# Substitutions in a nanobody against a nucleotidyltransferase

Target, a nucleotidyltransferase from unclassified Eubacteriales: MNSTIILNTIKKYRNNFIEYGISKIGLFGSYINDSNNEESDIDILIKFEEGKKNFDNYISIKFLLEDIFNKKVDLVDEDCIREELKYSILGSVMYV

Starting nanobody, numbered sequentially along its chain: QVQLVESGGGLVQAGGSLRLSCAASGRTFDIVFMGWFRQAPGKEREIVGAINRKIGSIYYADSVRGRVTISRDYAQNTVYLQMNSLKPEDTAVYYCAAGVLIYDYYYNYPVLKRYWGQGTQVTVSS

The predicted pose of the binder on its target:
Amino acid sequence: MNSTIILNTIKKYRNNFIEYGISKIGLFGSYINDSNNEESDIDILIKFEEGKKNFDNYISIKFLLEDIFNKKVDLVDEDCIREELKYSILGSVMYV
Amino acid sequence: QVQLVESGGGLVQAGGSLRLSCAASGRTFDIVFMGWFRQAPGKEREIVGAINRKIGSIYYADSVRGRVTISRDYAQNTVYLQMNSLKPEDTAVYYCAAGVLIYDYYYNYPVLKRYWGQGTQVTVSS
Repeated sequence: MNSTIILNTIKKYRNNFIEYGISKIGLFGSYINDSNNEESDIDILIKFEEGKKNFDNYISIKFLLEDIFNKKVDLVDEDCIREELKYSILGSVMYV
Repeated sequence: QVQLVESGGGLVQAGGSLRLSCAASGRTFDIVFMGWFRQAPGKEREIVGAINRKIGSIYYADSVRGRVTISRDYAQNTVYLQMNSLKPEDTAVYYCAAGVLIYDYYYNYPVLKRYWGQGTQVTVSS
């Protein structure tokens, strides 16, 4: 499973992200950097619409993505990234 | 449609334990996750914990971490919440919830919809 397949699959479920208040979604980490293997978690970045942040929606989308890909998903909220990691993550993300 | 039935609530002394169960019936094949939420009087509903059906990953809220355990049966249509070291602040109505993929004929892609049980009262006396 490669980044193109992952990104295209995420695009198919876009109505869920809108319904759950997500304005941006993208892929980063090992699947972008060619360092992934069968044990690799899928690293996904999201941003909530202004005023739409809701932890119940966050966890619902995390579990949805895990169901879709049958793998653990590390779902990262853009607004919660530690400052020292922000440049690296945002510079590598491939948005849907 | 998915129906969720909770059981196991009741009155318990502080420091005690309770085990809640939730049985799902109906169109259970498309369940993505099941979990537990609670609502204390005058407060907003909050997640307690949930389990992903396919890969079995589990989330616990920080307020209960280390005191609760989510488990499931092999059919994965029943989930359990074991609650230990209960405190008066755990008093709430506990709701089972399930996220289910719904396929709409007019849209090409499924939509995740959340279903709720009727709730079961847990009261922790001091």

However plausible, the structures and binding effects described here are computed predictions, not measurements.

1. Q: Which way does predicted affinity move when the starting nanobody takes P110T in CDR3? A: Nowhere; it stays about level, and the starting design remains the current lead. Threonine gives up proline's packing against target Y13 but keeps the backbone hydrogen bond to target N16, suggesting that the ring's contact is dispensable.

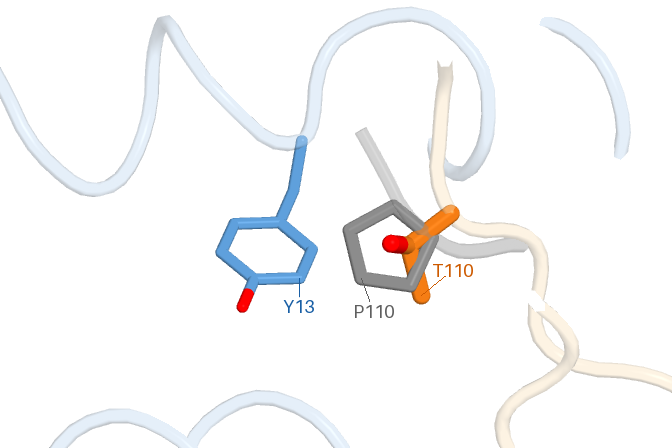
P110T near target Y13, with the old side chain gray, the new one orange and target residues blue. Throughout, dashed lines are the polar contacts of just the one model drawn; some don't hold up in repeat predictions, and the text doesn't count them.

2. Q: In what direction, if any, would Y109P in CDR3 move modelled binding? A: No direction to speak of, so the candidate is set aside. Tyrosine rests against target K12, while proline touches both K12 and Y13. In this setting, a compact ring seems to serve as well as an aromatic one.

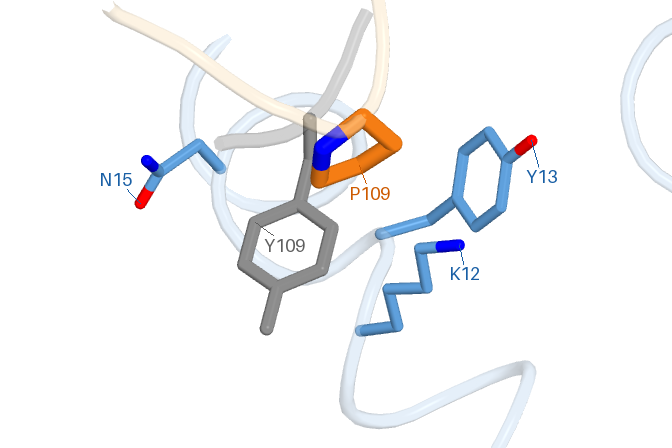
Y109P with target K12, Y13 and N15.

3. Q: Does Y109H strengthen the nanobody's predicted hold on the target? A: No, binding is predicted to weaken. Histidine leaves target K12 to pack against and hydrogen-bond with target N15. An exposed hydrogen bond competes with water, so it may not repay the packing given up.

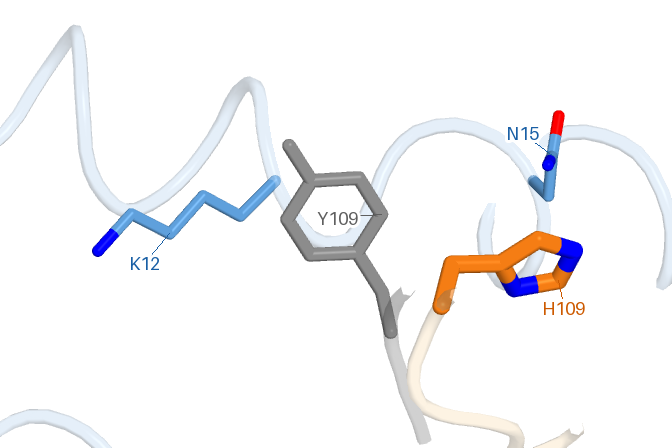
Y109H with target K12 and N15.

4. Q: Is the S57G candidate, altered in CDR2, a stronger predicted binder than the current lead? A: No, about equivalent, and it is not kept. Serine's hydrogen bond to target E66 disappears, and glycine only grazes target F63. Binder N52 switches its hydrogen bond from the F63 backbone to E66, which may compensate.

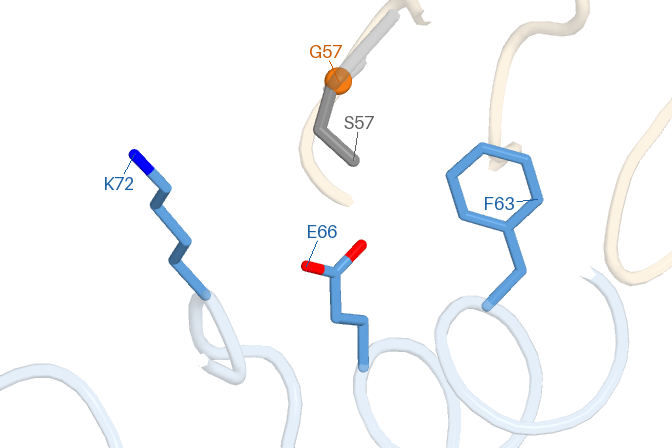
S57G with target F63, E66 and K72.

5. Q: If N52Q and I55T in CDR2 were the only differences from the current lead, would computed binding remain the same? A: No, it would increase, and this candidate becomes the current lead. Glutamine keeps asparagine's packing and hydrogen bond at target F63 and also reaches target E66. Isoleucine lay against target E66, N70, K71 and K72; threonine touches only E66 and K71 but adds a hydrogen bond to E66. Polar partners plausibly suit this helix glutamate, though the paired change cannot credit either substitution alone.

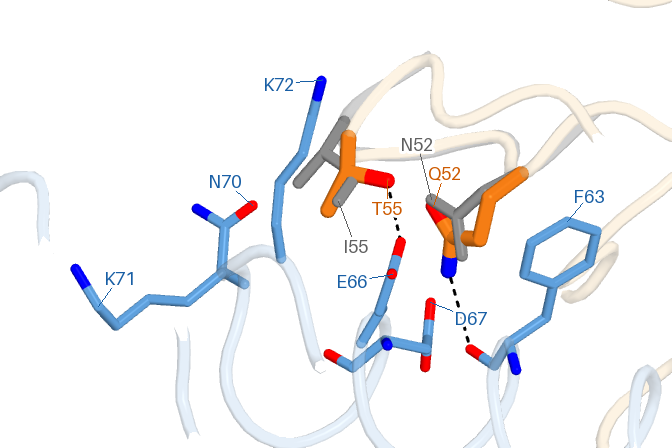
N52Q and I55T with target F63, E66, D67, N70, K71 and K72.

6. Q: Which direction does predicted affinity move with Q52S? A: Downward, so Q52 stays. Serine still touches target F63 but loses both the hydrogen bond to its backbone and the packing against target E66. It is probably too short to span the two.

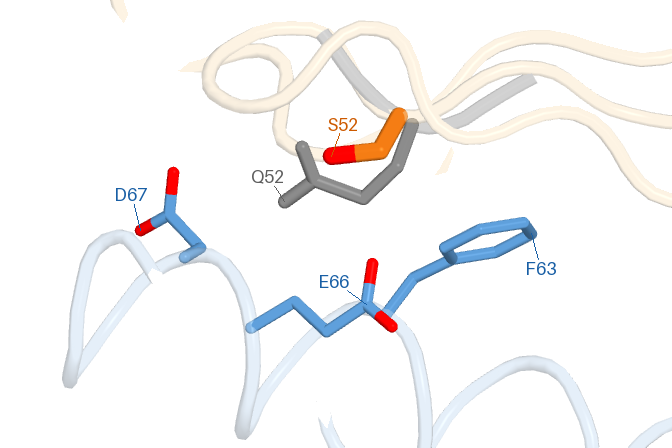
Q52S with target F63, E66 and D67.

7. Q: In what direction, if any, would R114N in CDR3 move modelled binding? A: Downward. Arginine packs against target Y20 and hydrogen-bonds to target N57, S60 and the D56 backbone. Asparagine merely brushes Y20 and S60, apparently lacking the reach to sustain that network.

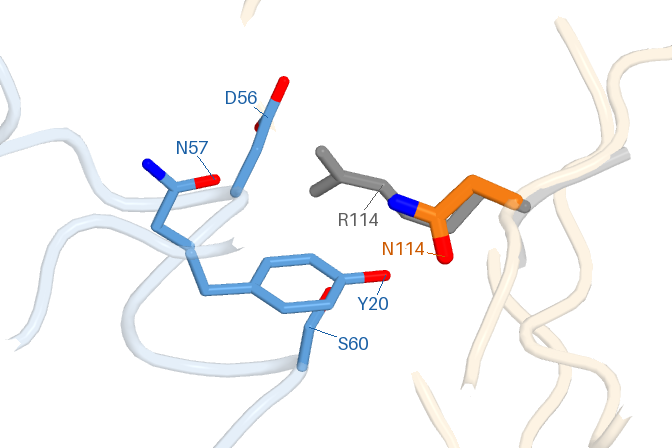
R114N with target Y20, D56, N57 and S60.

8. Q: Does P110N strengthen the predicted hold on the target? A: Yes, modelled binding strengthens, and this candidate becomes the current lead. Proline's backbone hydrogen-bonds to target N16, whereas asparagine's bonds to both N15 and N16. The loop may sit better against this helix. Simply removing proline seems insufficient, since threonine gave neither the extra bond nor a gain in the starting design.

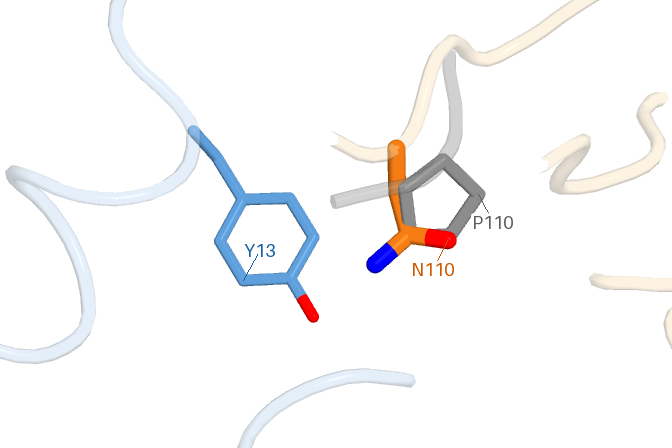
P110N near target Y13.

9. Q: Is the Y109R candidate a stronger predicted binder than the current lead? A: No, weaker. Tyrosine now rests on target N15, and arginine keeps that contact while adding a salt bridge to target E19. However, binder F33, F37 and S57 lose their packing against target S60, D56 and F63, respectively. The peripheral charge pair may come at the expense of the central fit.

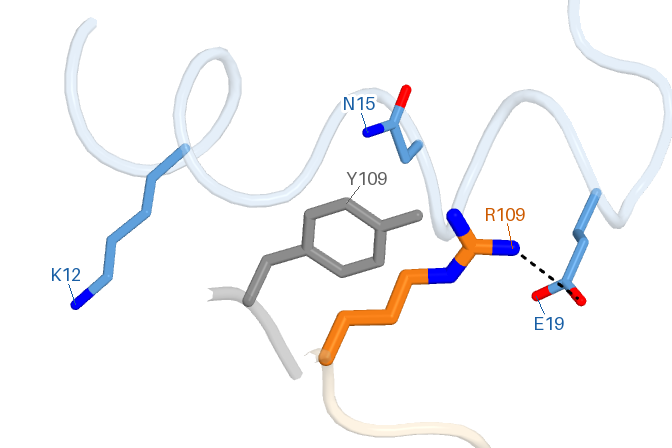
Y109R with target K12, N15 and E19.

10. Q: If Y109P were the only difference from the current lead, would computed binding remain the same? A: No, it would fall sharply. Tyrosine's packing on target N15 is lost, and proline scarcely reaches target K12. Binder F33 and L112 also leave target S60, and binder S57 leaves target F63. The same substitution was neutral in the starting design, so proline's constraint may be harder to accommodate now that N110 is its neighbor.

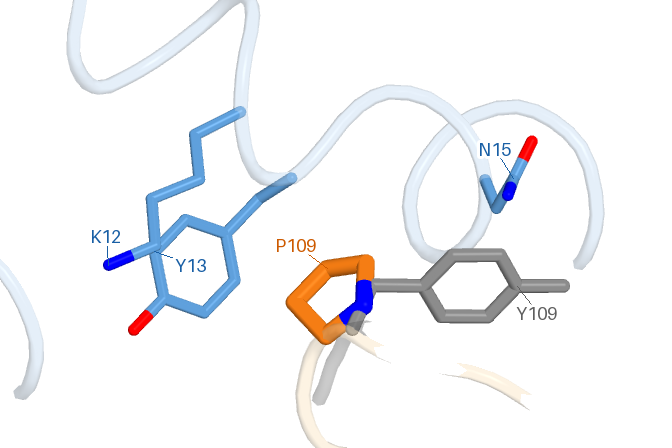
Y109P with target K12, Y13 and N15.

11. Q: Which way does predicted affinity move with T55K? A: Steeply downward. Threonine hydrogen-bonds to target E66 and packs against E66 and K71, while lysine touches only target N70. Binder Q52 also loses its bond to the target F63 backbone. Lysine forms no salt bridge with E66, and its length and charge may sit poorly beside the target's loop lysines, K71 and K72.

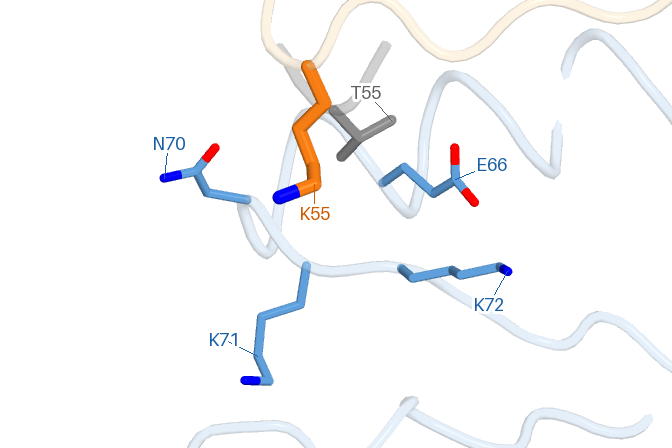
T55K with target E66, N70, K71 and K72.

12. Q: In what direction, if any, would R114L move modelled binding? A: Far downward. In the current lead, arginine forms a salt bridge with target D56 and a hydrogen bond to target S60. Leucine can make neither and finds no lasting contact, while binder F37 also parts from D56. Together with R114N, this suggests that the site needs both length and positive charge.

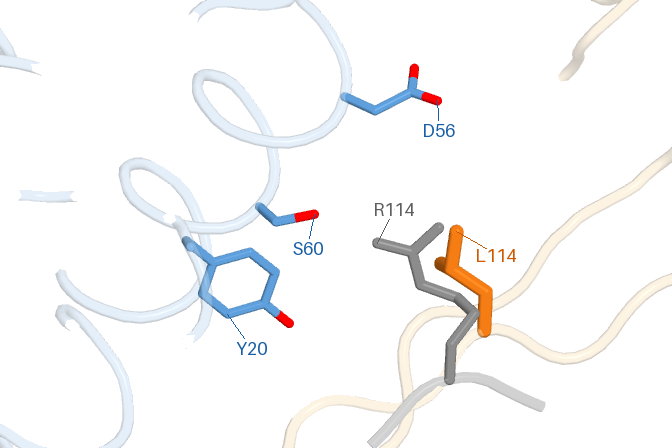
R114L with target Y20, D56 and S60.

13. Q: Does A50N in CDR2 strengthen the predicted hold on the target? A: No, modelled binding gets much weaker. Both residues pack against target F63, so the contacts do not explain the drop. One possibility is that a larger, polar amide fits badly against the aromatic ring, with no hydrogen-bond partner there.

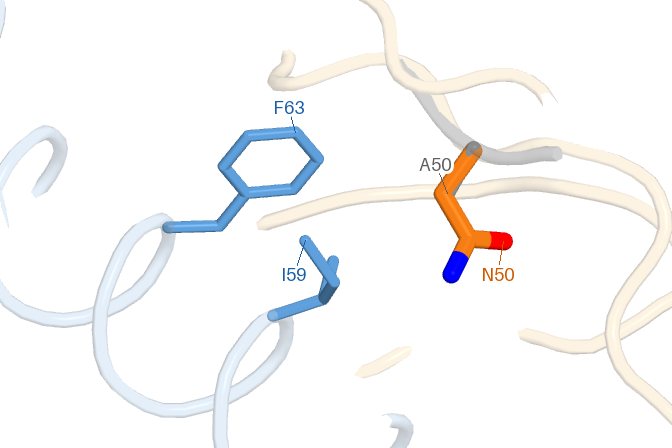
A50N with target I59 and F63.

14. Q: Is the Q52N candidate a stronger predicted binder than the current lead? A: No, far weaker. Asparagine preserves the packing and hydrogen bond at target F63 but falls short of target E66, and binder T55 loses its contacts with target E66 and K71. This reversal isolates glutamine's value in the current lead, where its extra methylene may help seat T55 as well.

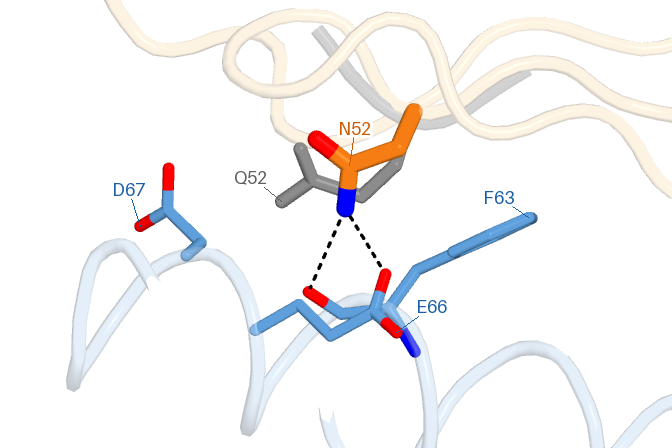
Q52N with target F63, E66 and D67.

15. Q: If L112S in CDR3 were the only difference from the current lead, would computed binding remain the same? A: No, it would decrease. Leucine bonds to target N16 and Y20 through its backbone and packs against target Y20 and S60. Serine has hydrogen bonds to the same partners but none of the packing, and several other binder contacts slip. Nonpolar bulk appears to matter here.

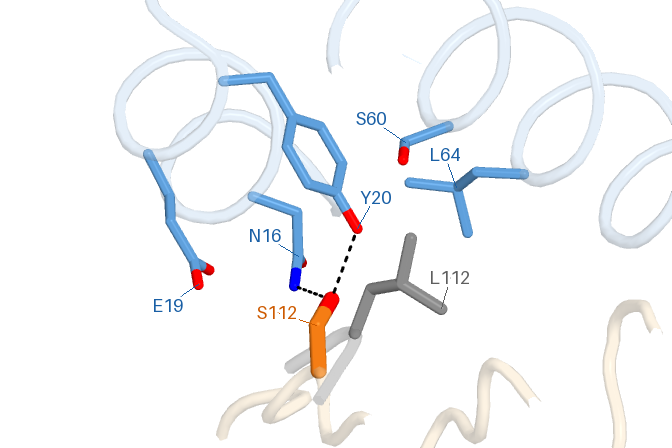
L112S with target N16, E19, Y20, S60 and L64.

16. Q: Which direction does predicted affinity move with S57E? A: Downward. Glutamate keeps the packing on target F63 and gains a salt bridge to target K62, but replaces serine's hydrogen bond to target E66 with a nearby like charge. Binder T55 also loses its hold on target E66 and K71. Since glycine was tolerated earlier, repulsion or bulk is a likelier cause than the missing hydroxyl.

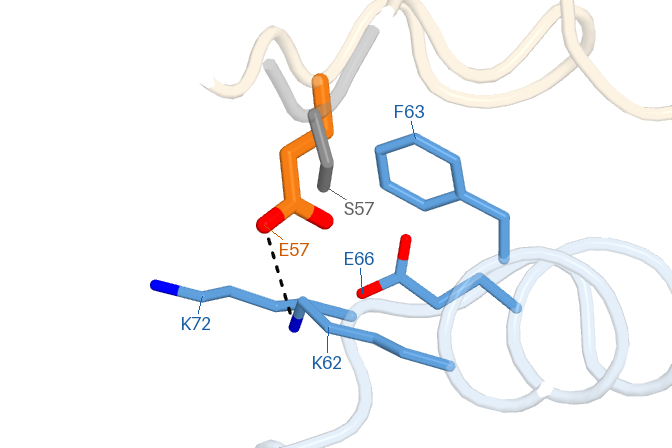
S57E with target K62, F63, E66 and K72.

17. Q: In what direction, if any, would G99N in CDR3 move modelled binding? A: Upward, and this candidate becomes the current lead. Glycine has no stable contact, whereas asparagine hydrogen-bonds to target Y20, and binder L101 gains packing on target Y13. These gains appear to outweigh the losses: binder L112 gives up its bond to Y20 and its contact with target S60, and binder V32 leaves target F63.

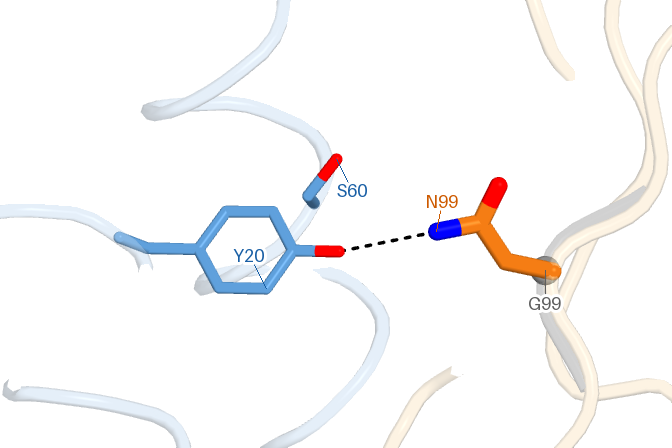
G99N with target Y20 and S60.

18. Q: Does Y59L in CDR2 strengthen the predicted hold on the target? A: No, modelled binding stays roughly where it was, and Y59 is retained. Tyrosine packs against target F55 and I59, while leucine covers target I59, K62 and F63, leaving F55 to binder I47 and A61. Binder R114 loses its bond to target S60, and binder L112 leaves target L64. The trade seems even, suggesting that this nonpolar patch accepts either shape.

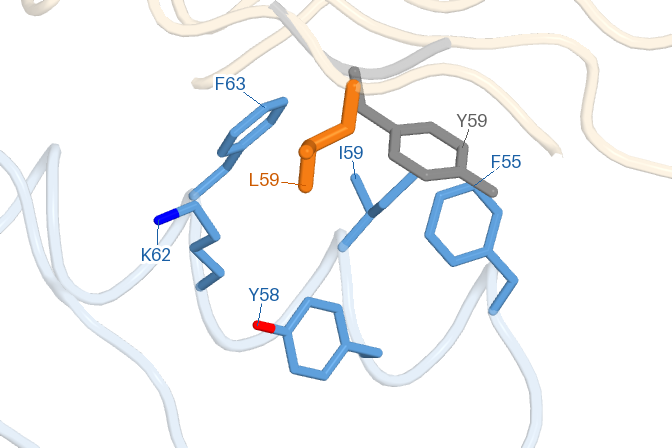
Y59L with target F55, Y58, I59, K62 and F63.

The best design overall carries N52Q, I55T, G99N and P110N. It is predicted to bind far better than the starting nanobody, and its interface is modelled with confidence.

Final nanobody: QVQLVESGGGLVQAGGSLRLSCAASGRTFDIVFMGWFRQAPGKEREIVGAIQRKTGSIYYADSVRGRVTISRDYAQNTVYLQMNSLKPEDTAVYYCAANVLIYDYYYNYNVLKRYWGQGTQVTVSS

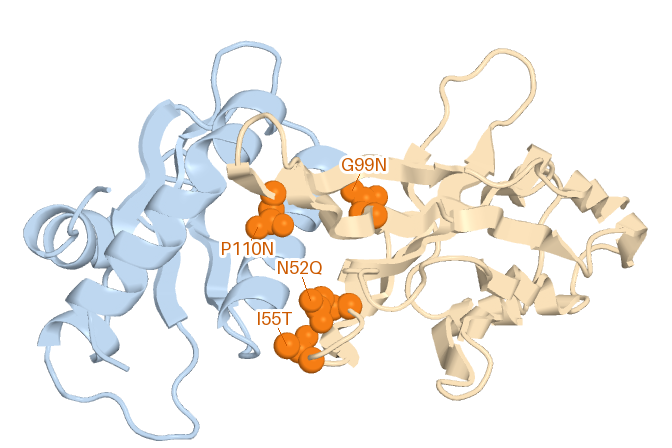
The whole final complex, with the target pale blue, the binder pale orange and side chains that differ from the start as orange spheres.

The predictions favor a binder that covers the target's helices with close packing and well-placed polar groups. Around target F63, they favor a small nonpolar residue at binder position 50 and a glutamine at 52 long enough to reach target E66. The short hydroxyl side chains of binder T55 and S57 also engage E66, though S57 appears replaceable by glycine. Binder F33 on target F63 and binder K54 paired with target D67 contribute contacts but are untested by substitution. Position 59 accepts tyrosine or leucine against target I59.

In CDR3, the predictions favor a long, positive arginine at 114 for target D56 and S60, and leucine's bulk at 112 against target Y20 and L64. They also favor asparagine at 99 to bond with Y20, asparagine at 110 with its backbone bonded to target N15 and N16, and tyrosine at 109 resting on N15.

They disfavor shortening binder residues 52, 112 or 114, an amide at 50, lysine at 55 and negative charge at 57. At 109, they disfavor histidine, arginine and, in the improved design, proline. New salt bridges at 57 and 109 both accompany weaker predicted binding, so a charge pair looks a poor bargain when it disturbs existing contacts.